The target is a bacterial DUF507 family protein.

Target sequence: MKIHPKILEKAINRLVAELVETNIVEVDRDKFVLQVKSIIEEAQREELQLIEDAKKVLKENLHLLEETGLDSARAVSLIRKKLAEERNINLNPFERMNQIAKRIMDWIMEDDEIEIYDEPYNIRKKIAHILRDAVGEQKAIEREAQRRAEEEAEKRGILIGSDDWNFIYRKYLAEVMKEKGYE

Starting binder sequence: HIPTPGEQREMRRQAAKNAIFVLSVIYESTWADTNASGLSGGDKARRIRQARQNYDALVRMARAN

Folding the sequences together gives this model.
């Protein structure tokens, strides 16, 4: 799952406020922001690479599917799921945030320039909670934007999934984001 | 660019791994579909046995490369 840049920015600011400004994690603020962002963005690139790799593996082995009659769309989904398991990538976005929180905590523990003043478990749980809240907010915004786009598409006879629908969806996504204070 | 002998070996190794990965997906899908079918227990067992034999043979071919 890719987190919207503005939602990610708010989540990182909340991490700074609750961990760095409280001195639970003693670290340079700019270093913390850059490294946390880097860890999260790397995890998102792994998920994108997973999709690309699944499509490539299928394309290179289409002849194996033709003999079995297995549907290509289903095959891509199964290959992606199996690749995720092999790479230890949880496809549930809330559980993925728990994996990312662990990576952030591991960095905090490994870096010699960082001191902590709470139990590692408590810090990791706080990171996970903040990241999971960000996912929840993004999903709520996306559901509302989709609801509005589908309502307009129905009124105008626009086919869901068309270029016109995608334009309408992006419009409502921007509107809902603005209403939530992200713009 | 012409791949070196070492690069060619790695390319073949990776291709074999990807083929075996797809074969495992196919086998697991056949297993699930067969078990969910309305076939008799004997027919299910026969189809799963054939799917496993096909998987094993194709894996051996992919490894022999």
């Amino acid at each position: 799952m890719k987190i919207h840049p503005k939602i990610l920015e708010k989540a990182i600011n909340r991490l700074v406020a609750e961990l760095v400004e409280t001195n639970i994690v003693e670290v340079d603020r700019d270093k913390f922001v850059l490294q946390v962002k880097s860890i999260i963005e790397e995890a998102q690139r792994e998920e994108l690479q997973l999709i690309e790799d699944a499509k490539k593996v299928l394309k290179e082995n289409l002849h194996l599917l033709e003999e079995t009659g297995l549907d290509s769309a289903r095959a891509v989904s199964l290959i992606r799921k199996k690749l995720a398991e092999e790479r230890n990538i949880n496809l549930n976005p809330f559980e993925r945030m728990n994996q990312i929180a662990k990576r952030i905590m591991d960095w905090i523990m490994e870096d010699d320039e960082i001191e902590i003043y709470d139990e590692p478990y408590n810090i990791r749980k706080k990171i996970a909670h903040i990241l999971r809240d960000a996912v929840g907010e993004q999903k709520a915004i996306e559901r509302e934007a989709q609801r509005r786009a589908e309502e307009e598409a129905e009124k105008r006879g626009i086919l869901i999934g068309s270029d016109d629908w995608n334009f309408i969806y992006r419009k409502y996504l921007a509107e809902v984001m603005k209403e939530k204070g992200y713009e | 660019h012409i791949p070196t002998p070492g690069e060619q070996r790695e390319m073949r190794r990776q291709a074999a791994k990807n083929a075996i990965f797809v074969l495992s997906v196919i086998y697991e899908s056949t297993w699930a579909d067969t078990n969910a079918s309305g076939l008799s227990g004997g027919d299910k067992a026969r189809r799963i046995r054939q799917a496993r034999q096909n998987y094993d043979a194709l894996v051996r071919m992919a490894r022999a490369n």

All structures and outcomes here are computed rather than measured, with each effect judged by comparing predicted interfaces.

## Design 1: position 19

What does swapping Ala19 to Tyr, in the binder's first helix, do to the starting design?

Predicted affinity stays about the same. Ala19 only grazes the target's Asn61 and Leu64, whereas the tyrosine rests against Leu64, and the binder's Asn18 gains a hydrogen bond to the target's Glu60. These added contacts bring no clear benefit, so the starting design remains the baseline for comparison.

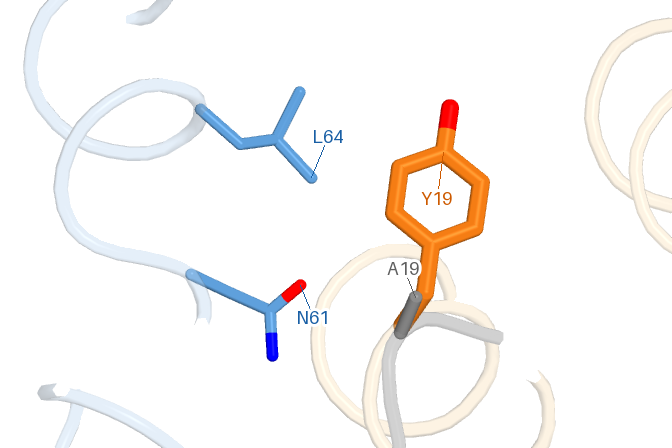
Ala19 to Tyr, with the old side chain in gray, the new one in orange and the target's Asn61 and Leu64 in blue. Here and below, any dashes link polar atoms that lie close in one sampled model; only those that persist from model to model count as bonds in the text.

## Design 2: positions 18 and 22

How does the binder fare with two first-helix swaps, Asn18 to Lys and Val22 to Asn?

It is expected to be a weaker binder. In the baseline, Asn18 lies against the target's Val57, and Val22 against its Asn61 and Leu64. The variant cannot be placed reliably on the target. A polar amide may be a poor substitute for valine beside a leucine, but either swap could be responsible.

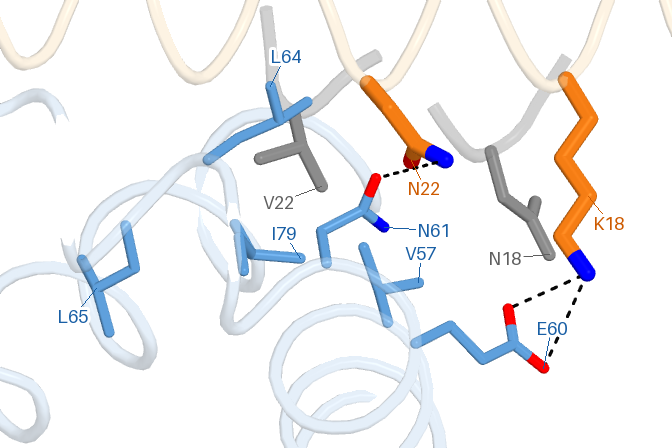
Asn18 to Lys and Val22 to Asn, with target residues including Val57, Asn61 and Leu64.

## Design 3: position 19

What follows from changing the binder's Ala19 to Gly?

Predicted affinity falls. Alanine makes only glancing contact with the target's Asn61 and Leu64, yet with glycine the binding geometry becomes uncertain. Since tyrosine is tolerated here, the likely cause is glycine's flexibility, which tends to destabilize a helix.

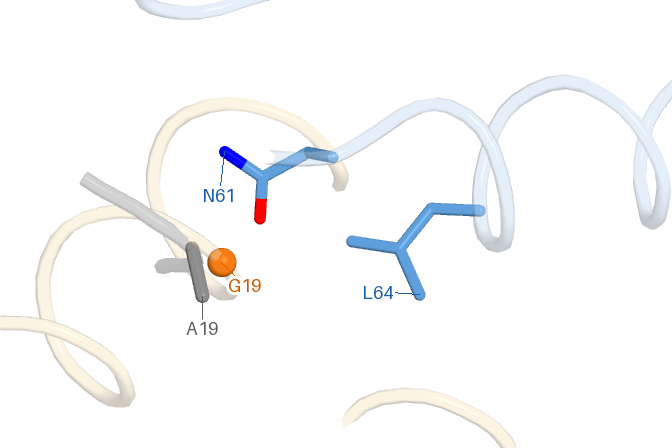
Ala19 to Gly beside the target's Asn61 and Leu64.

## Design 4: position 22

How does the interface respond when the binder's Val22 is swapped to Met?

The modelled interface deteriorates. Valine fits against the target's Asn61 and Leu64, while the methionine variant yields no dependable complex. Both side chains are hydrophobic, which suggests that valine's short, branched shape matters too.

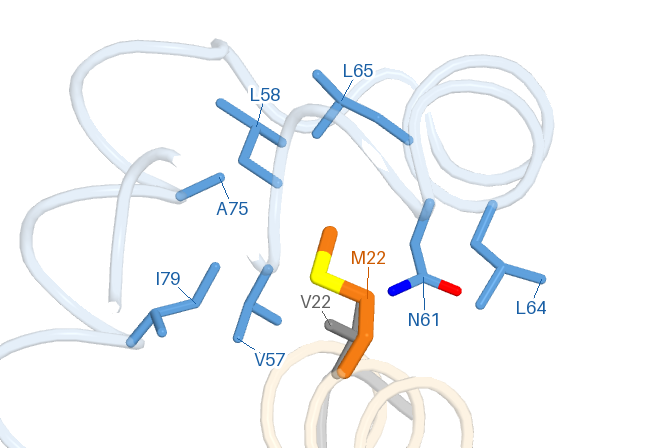
Val22 to Met among target residues including Asn61, Leu64, Leu65 and Ile79.

## Design 5: position 17

What is the effect of Lys17 to His in the binder's first helix?

Predicted affinity increases. Lysine has no lasting contact with the target, but histidine forms a hydrogen bond to the target's Glu86. Although lysine could in principle pair with a glutamate, the shorter, stiffer histidine may hold its donor in a better position. His17 becomes part of the baseline.

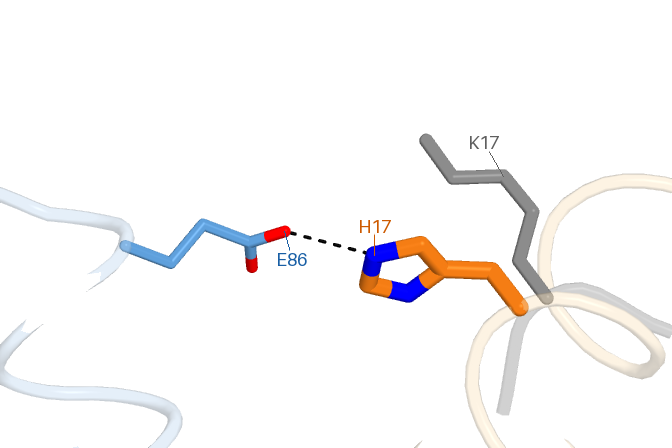
Lys17 to His, shown with the target's Glu86.

## Design 6: position 21

What happens when Phe21, in the binder's first helix, is swapped to Trp?

Predicted affinity falls sharply. The phenyl ring lies against the target's Lys82, Leu83 and Glu86, and with tryptophan no trustworthy bound arrangement emerges. The larger double ring may be difficult to accommodate against this target helix.

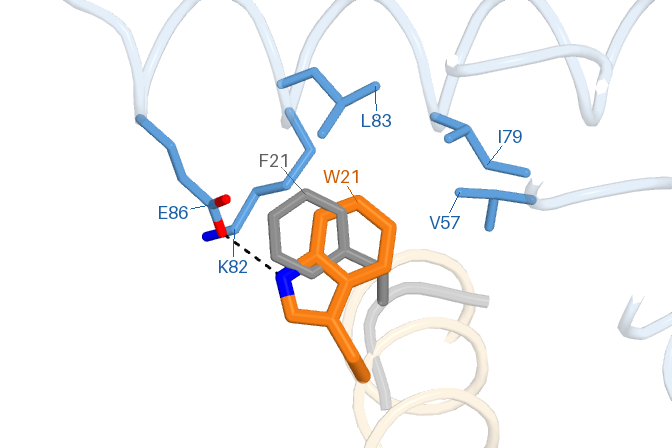
Phe21 to Trp, with target residues including Lys82, Leu83 and Glu86.

## Design 7: position 26

Further along the same binder helix, what does Ile26 to Thr do?

The modelled interface deteriorates. Isoleucine touches the target's Leu64, Leu65 and Thr68. Threonine keeps the last two but loses Leu64, and a new contact between the binder's Val22 and the target's Leu65 does not make up the difference. The smaller, more polar side chain probably covers this hydrophobic patch less well.

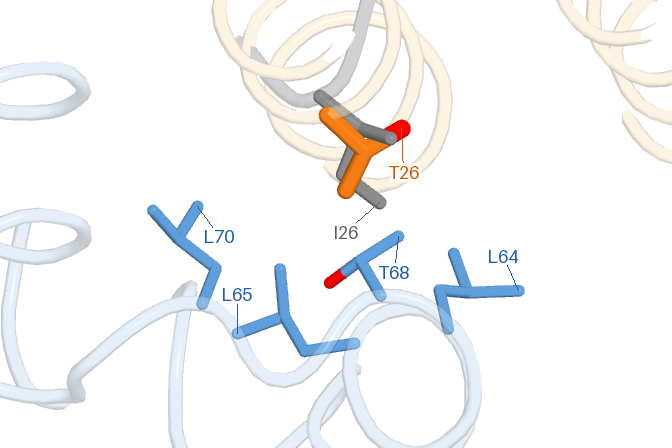
Ile26 to Thr near the target's Leu64, Leu65, Thr68 and Leu70.

## Design 8: positions 22 and 29

What comes of combining Val22 to Leu with Ser29 to Glu in the binder's first helix?

This design is expected to be a much weaker binder. In the baseline, Val22 meets the target's Asn61 and Leu64, while Ser29 touches its Leu70 and hydrogen bonds to its Arg74. Glutamate might seem a natural partner for that arginine, but the variant has no reliable placement. Either larger side chain could crowd the interface, and their effects cannot be separated.

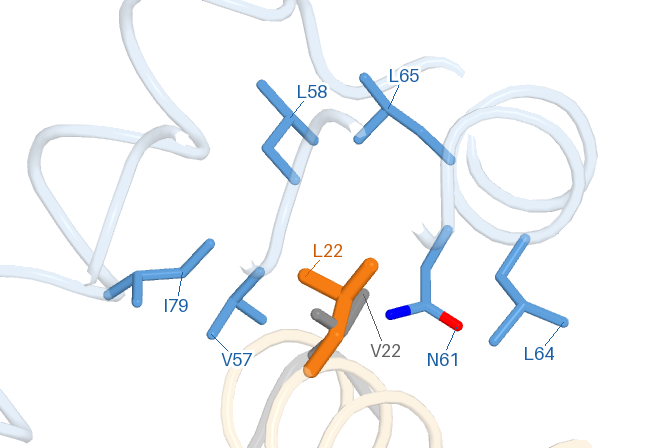
Val22 to Leu, with target residues including Asn61, Leu64 and Leu65.

## Design 9: positions 18 and 36

How do Asn18 to Asp and Ala36 to Lys, both in the binder's first helix, affect the design?

Predicted affinity decreases greatly. Asn18 rests on the target's Val57 in the baseline, and Ala36 has no persistent partner. After the swaps, the complex is too uncertain to assign contacts. Aspartate's charge may be unwelcome near the target's Val57 and Glu60, though a contribution from the lysine cannot be excluded.

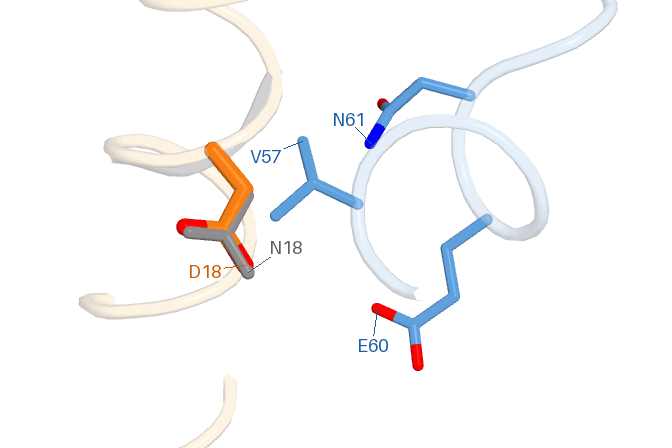
Asn18 to Asp beside the target's Val57, Glu60 and Asn61.

## Design 10: position 21

How does a binder with Phe21 swapped to Tyr compare with the baseline?

Its predicted affinity is lower. Phenylalanine contacts the target's Lys82, Leu83 and Glu86, and adding a hydroxyl leaves the binder without a well-defined position. The extra length, or the cost of burying a polar group, may be to blame.

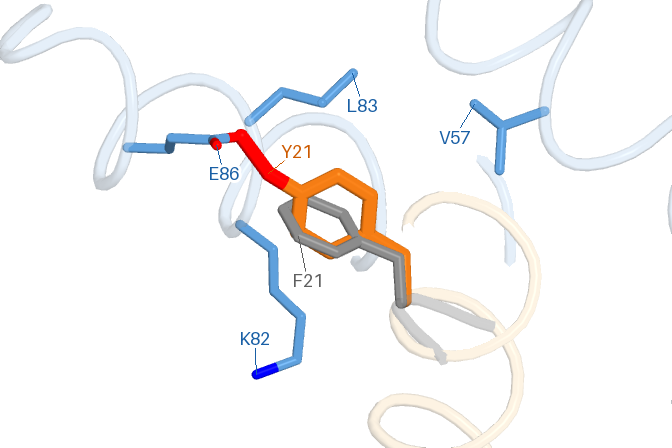
Phe21 to Tyr, shown with the target's Val57, Lys82, Leu83 and Glu86.

## Design 11: positions 24 and 61

What results from Ser24 to Glu in the binder's first helix, together with Met61 to Ala in its second?

The modelled interface improves. Serine already touches the target's Lys82, and glutamate keeps that contact while adding a salt bridge to it. Binder position 61 has no steady contact with the target as either residue. The charge pair is a plausible explanation, although neither swap is tested alone. Both enter the baseline alongside His17.

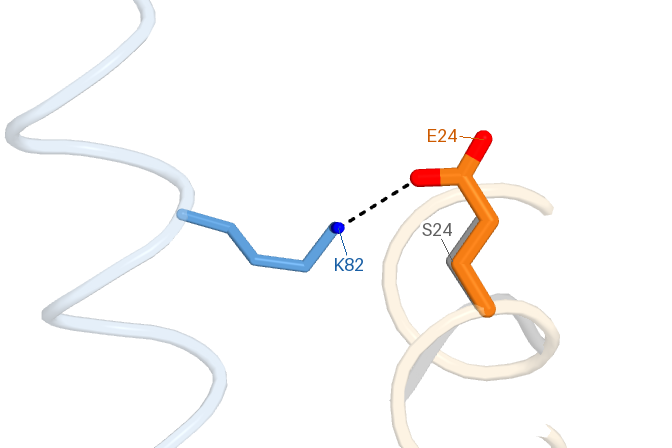
Ser24 to Glu next to the target's Lys82.

## Design 12: position 23

What does Leu23 to Met, in the binder's first helix, mean for the interface?

Predicted affinity decreases. Both residues sit against the target's Leu64, so the contacts alone do not explain the difference. Possibly the branched leucine fits more snugly than the flexible methionine.

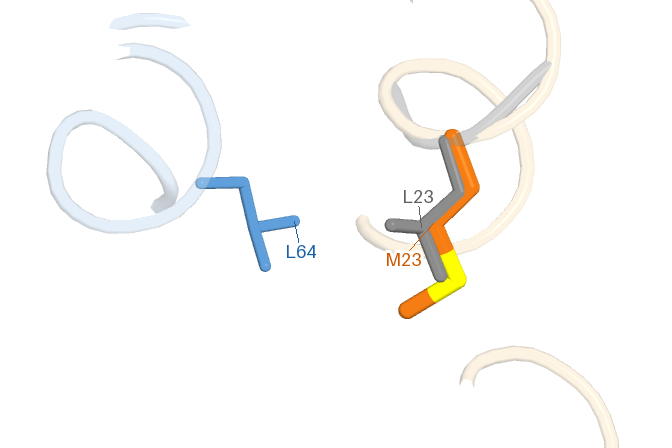
Leu23 to Met beside the target's Leu64.

## Design 13: position 26

What if the binder's Ile26 is swapped to Tyr?

A weaker binder is expected. Of isoleucine's three target partners, Leu64, Leu65 and Thr68, tyrosine retains only Thr68. Taken with the threonine result, this suggests that the site suits a medium-sized aliphatic side chain able to meet both leucines.

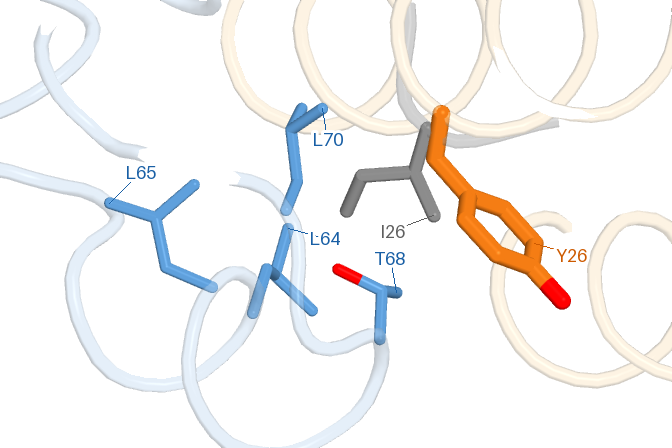
Ile26 to Tyr, with the target's Leu64, Leu65, Thr68 and Leu70.

## Design 14: positions 18 and 24

How does the binder respond to Asn18 to Arg paired with Glu24 to Arg?

The modelled interface deteriorates severely. The baseline has Asn18 against the target's Val57 and Glu24 in a salt bridge with its Lys82, whereas the variant gives no credible complex. Reversing the charge at position 24 probably turns attraction to Lys82 into repulsion, but the bulky arginine at position 18 may also contribute.

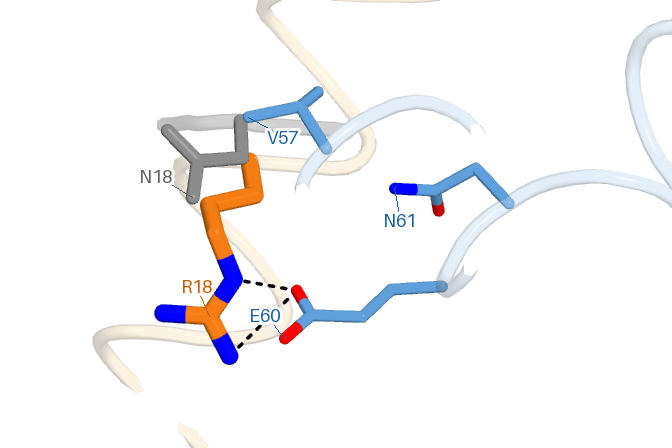
Asn18 to Arg near the target's Val57, Glu60 and Asn61.

## Design 15: position 21

With Glu24 and Ala61 now in the binder, what does Phe21 to Trp do?

Predicted affinity falls. This time the complex is well enough defined to show tryptophan touching the same target residues as phenylalanine: Lys82, Leu83 and Glu86. The unchanged partners leave the loss unexplained, though setbacks on two different baselines are consistent with a ring too bulky for the site.

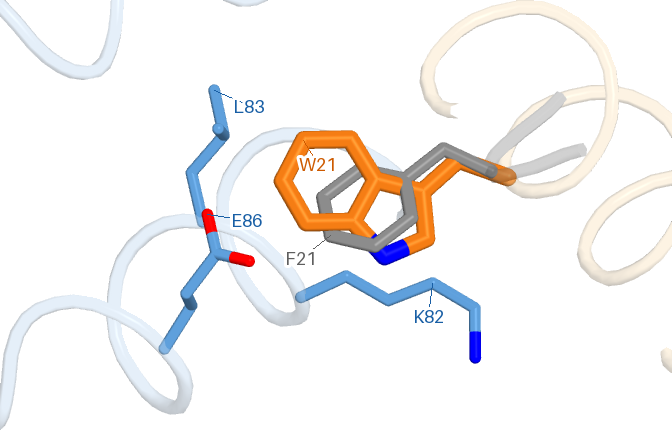
Phe21 to Trp alongside the target's Lys82, Leu83 and Glu86.

## Design 16: position 21

What is the outcome of swapping the binder's Phe21 to Ile?

Predicted affinity rises sharply. Isoleucine keeps the contact with the target's Lys82, gives up Leu83 and Glu86, and reaches Ile79. The binder's Glu24 no longer nestles against Lys82, although their salt bridge remains. A compact, branched side chain seems to fit the hydrophobic surface at Ile79 better than the aromatic rings do, outweighing the lost contacts. Ile21 joins the baseline.

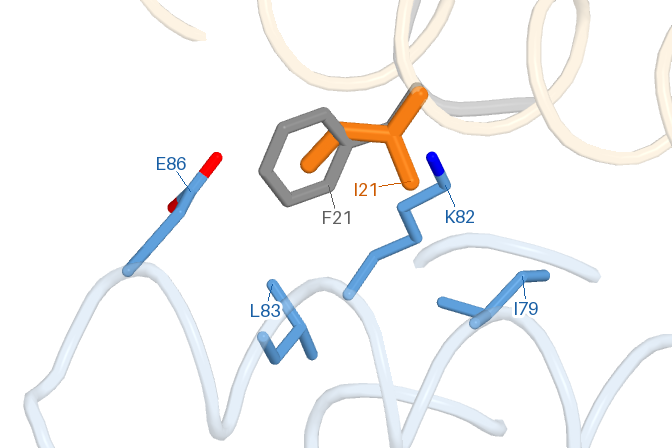
Phe21 to Ile, shown with the target's Ile79, Lys82, Leu83 and Glu86.

## Design 17: position 23

Where does swapping the binder's Leu23 to Lys leave the design?

It is expected to be a far weaker binder. Lysine still touches the target's Leu64, as leucine does, but the binder's Val25 loses contact with the target's Lys82. Placing a charge against a hydrophobic residue is probably costly, which would fit the milder loss with uncharged methionine.

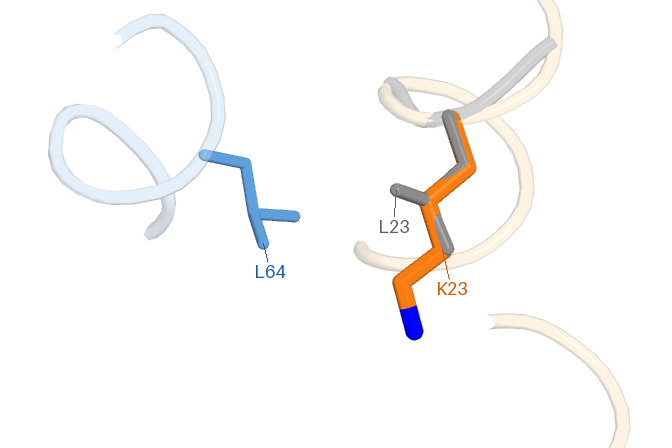
Leu23 to Lys next to the target's Leu64.

## Design 18: position 21

What changes when the binder's Ile21 is swapped to Asn?

Predicted affinity decreases. Asparagine trades isoleucine's contacts with the target's Ile79 and Lys82 for a hydrogen bond to its Glu86, and the binder's Glu24 settles against Lys82 again. These gains apparently do not repay the lost hydrophobic packing, so Ile21 stays.

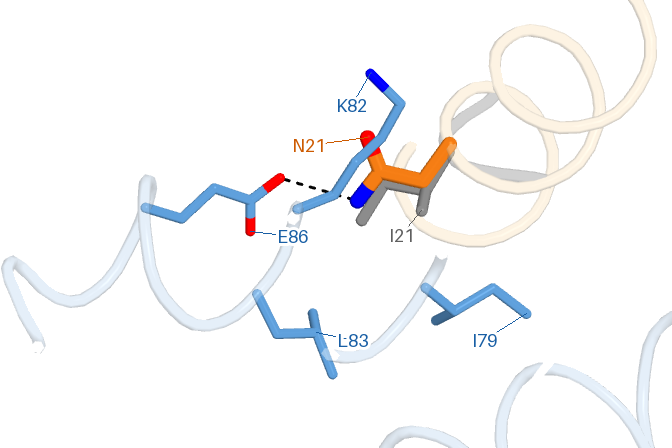
Ile21 to Asn among the target's Ile79, Lys82, Leu83 and Glu86.

## What the predictions favor

Design 16 is the best overall and is expected to be a much stronger binder than the starting design. It carries Lys17 to His, Phe21 to Ile, Ser24 to Glu and Met61 to Ala, and its interface is predicted with confidence.

Final binder sequence: HIPTPGEQREMRRQAAHNAIIVLEVIYESTWADTNASGLSGGDKARRIRQARQNYDALVRAARAN

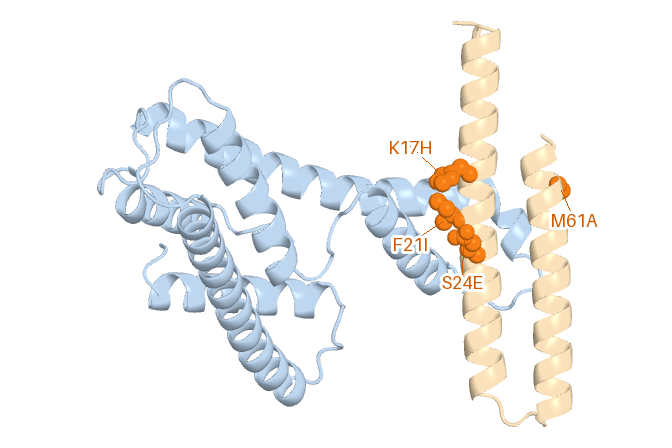
The final complex, with the target in pale blue, the binder in pale orange and side chains that differ from the start as orange spheres.

The binder's first helix carries the interface, and the predictions favor branched aliphatic side chains at its center. Binder residues Ile21 and Val25 meet the target's Ile79 and Lys82, with Val25 also reaching Leu78. The binder's Val22, Leu23 and Ile26 gather around the target's Leu64, with Val22 extending to Asn61 and Ile26 to Leu65 and Thr68.

Around this core, the favored design complements the target's charges. Its His17 hydrogen bonds to the target's Glu86, its Glu24 and Glu28 form salt bridges with the target's Lys82, and its Asp33 pairs with the target's Arg74. Val25, Glu28 and Asp33 are never varied, so their roles rest on modelled contacts alone. Neutral Asn18, against the target's Val57, appears worth keeping, although its charged replacements all come with a second swap.

The predictions argue against glycine at binder position 19, aromatic rings or asparagine at 21, methionine at 22, methionine or lysine at 23, and threonine or tyrosine at 26. Paired swaps also cast doubt on leucine or asparagine at 22, arginine at 24 and glutamate at 29. Overall, they favor a closely fitted core of valine, leucine and isoleucine, bordered by polar side chains matched to the target's charged residues.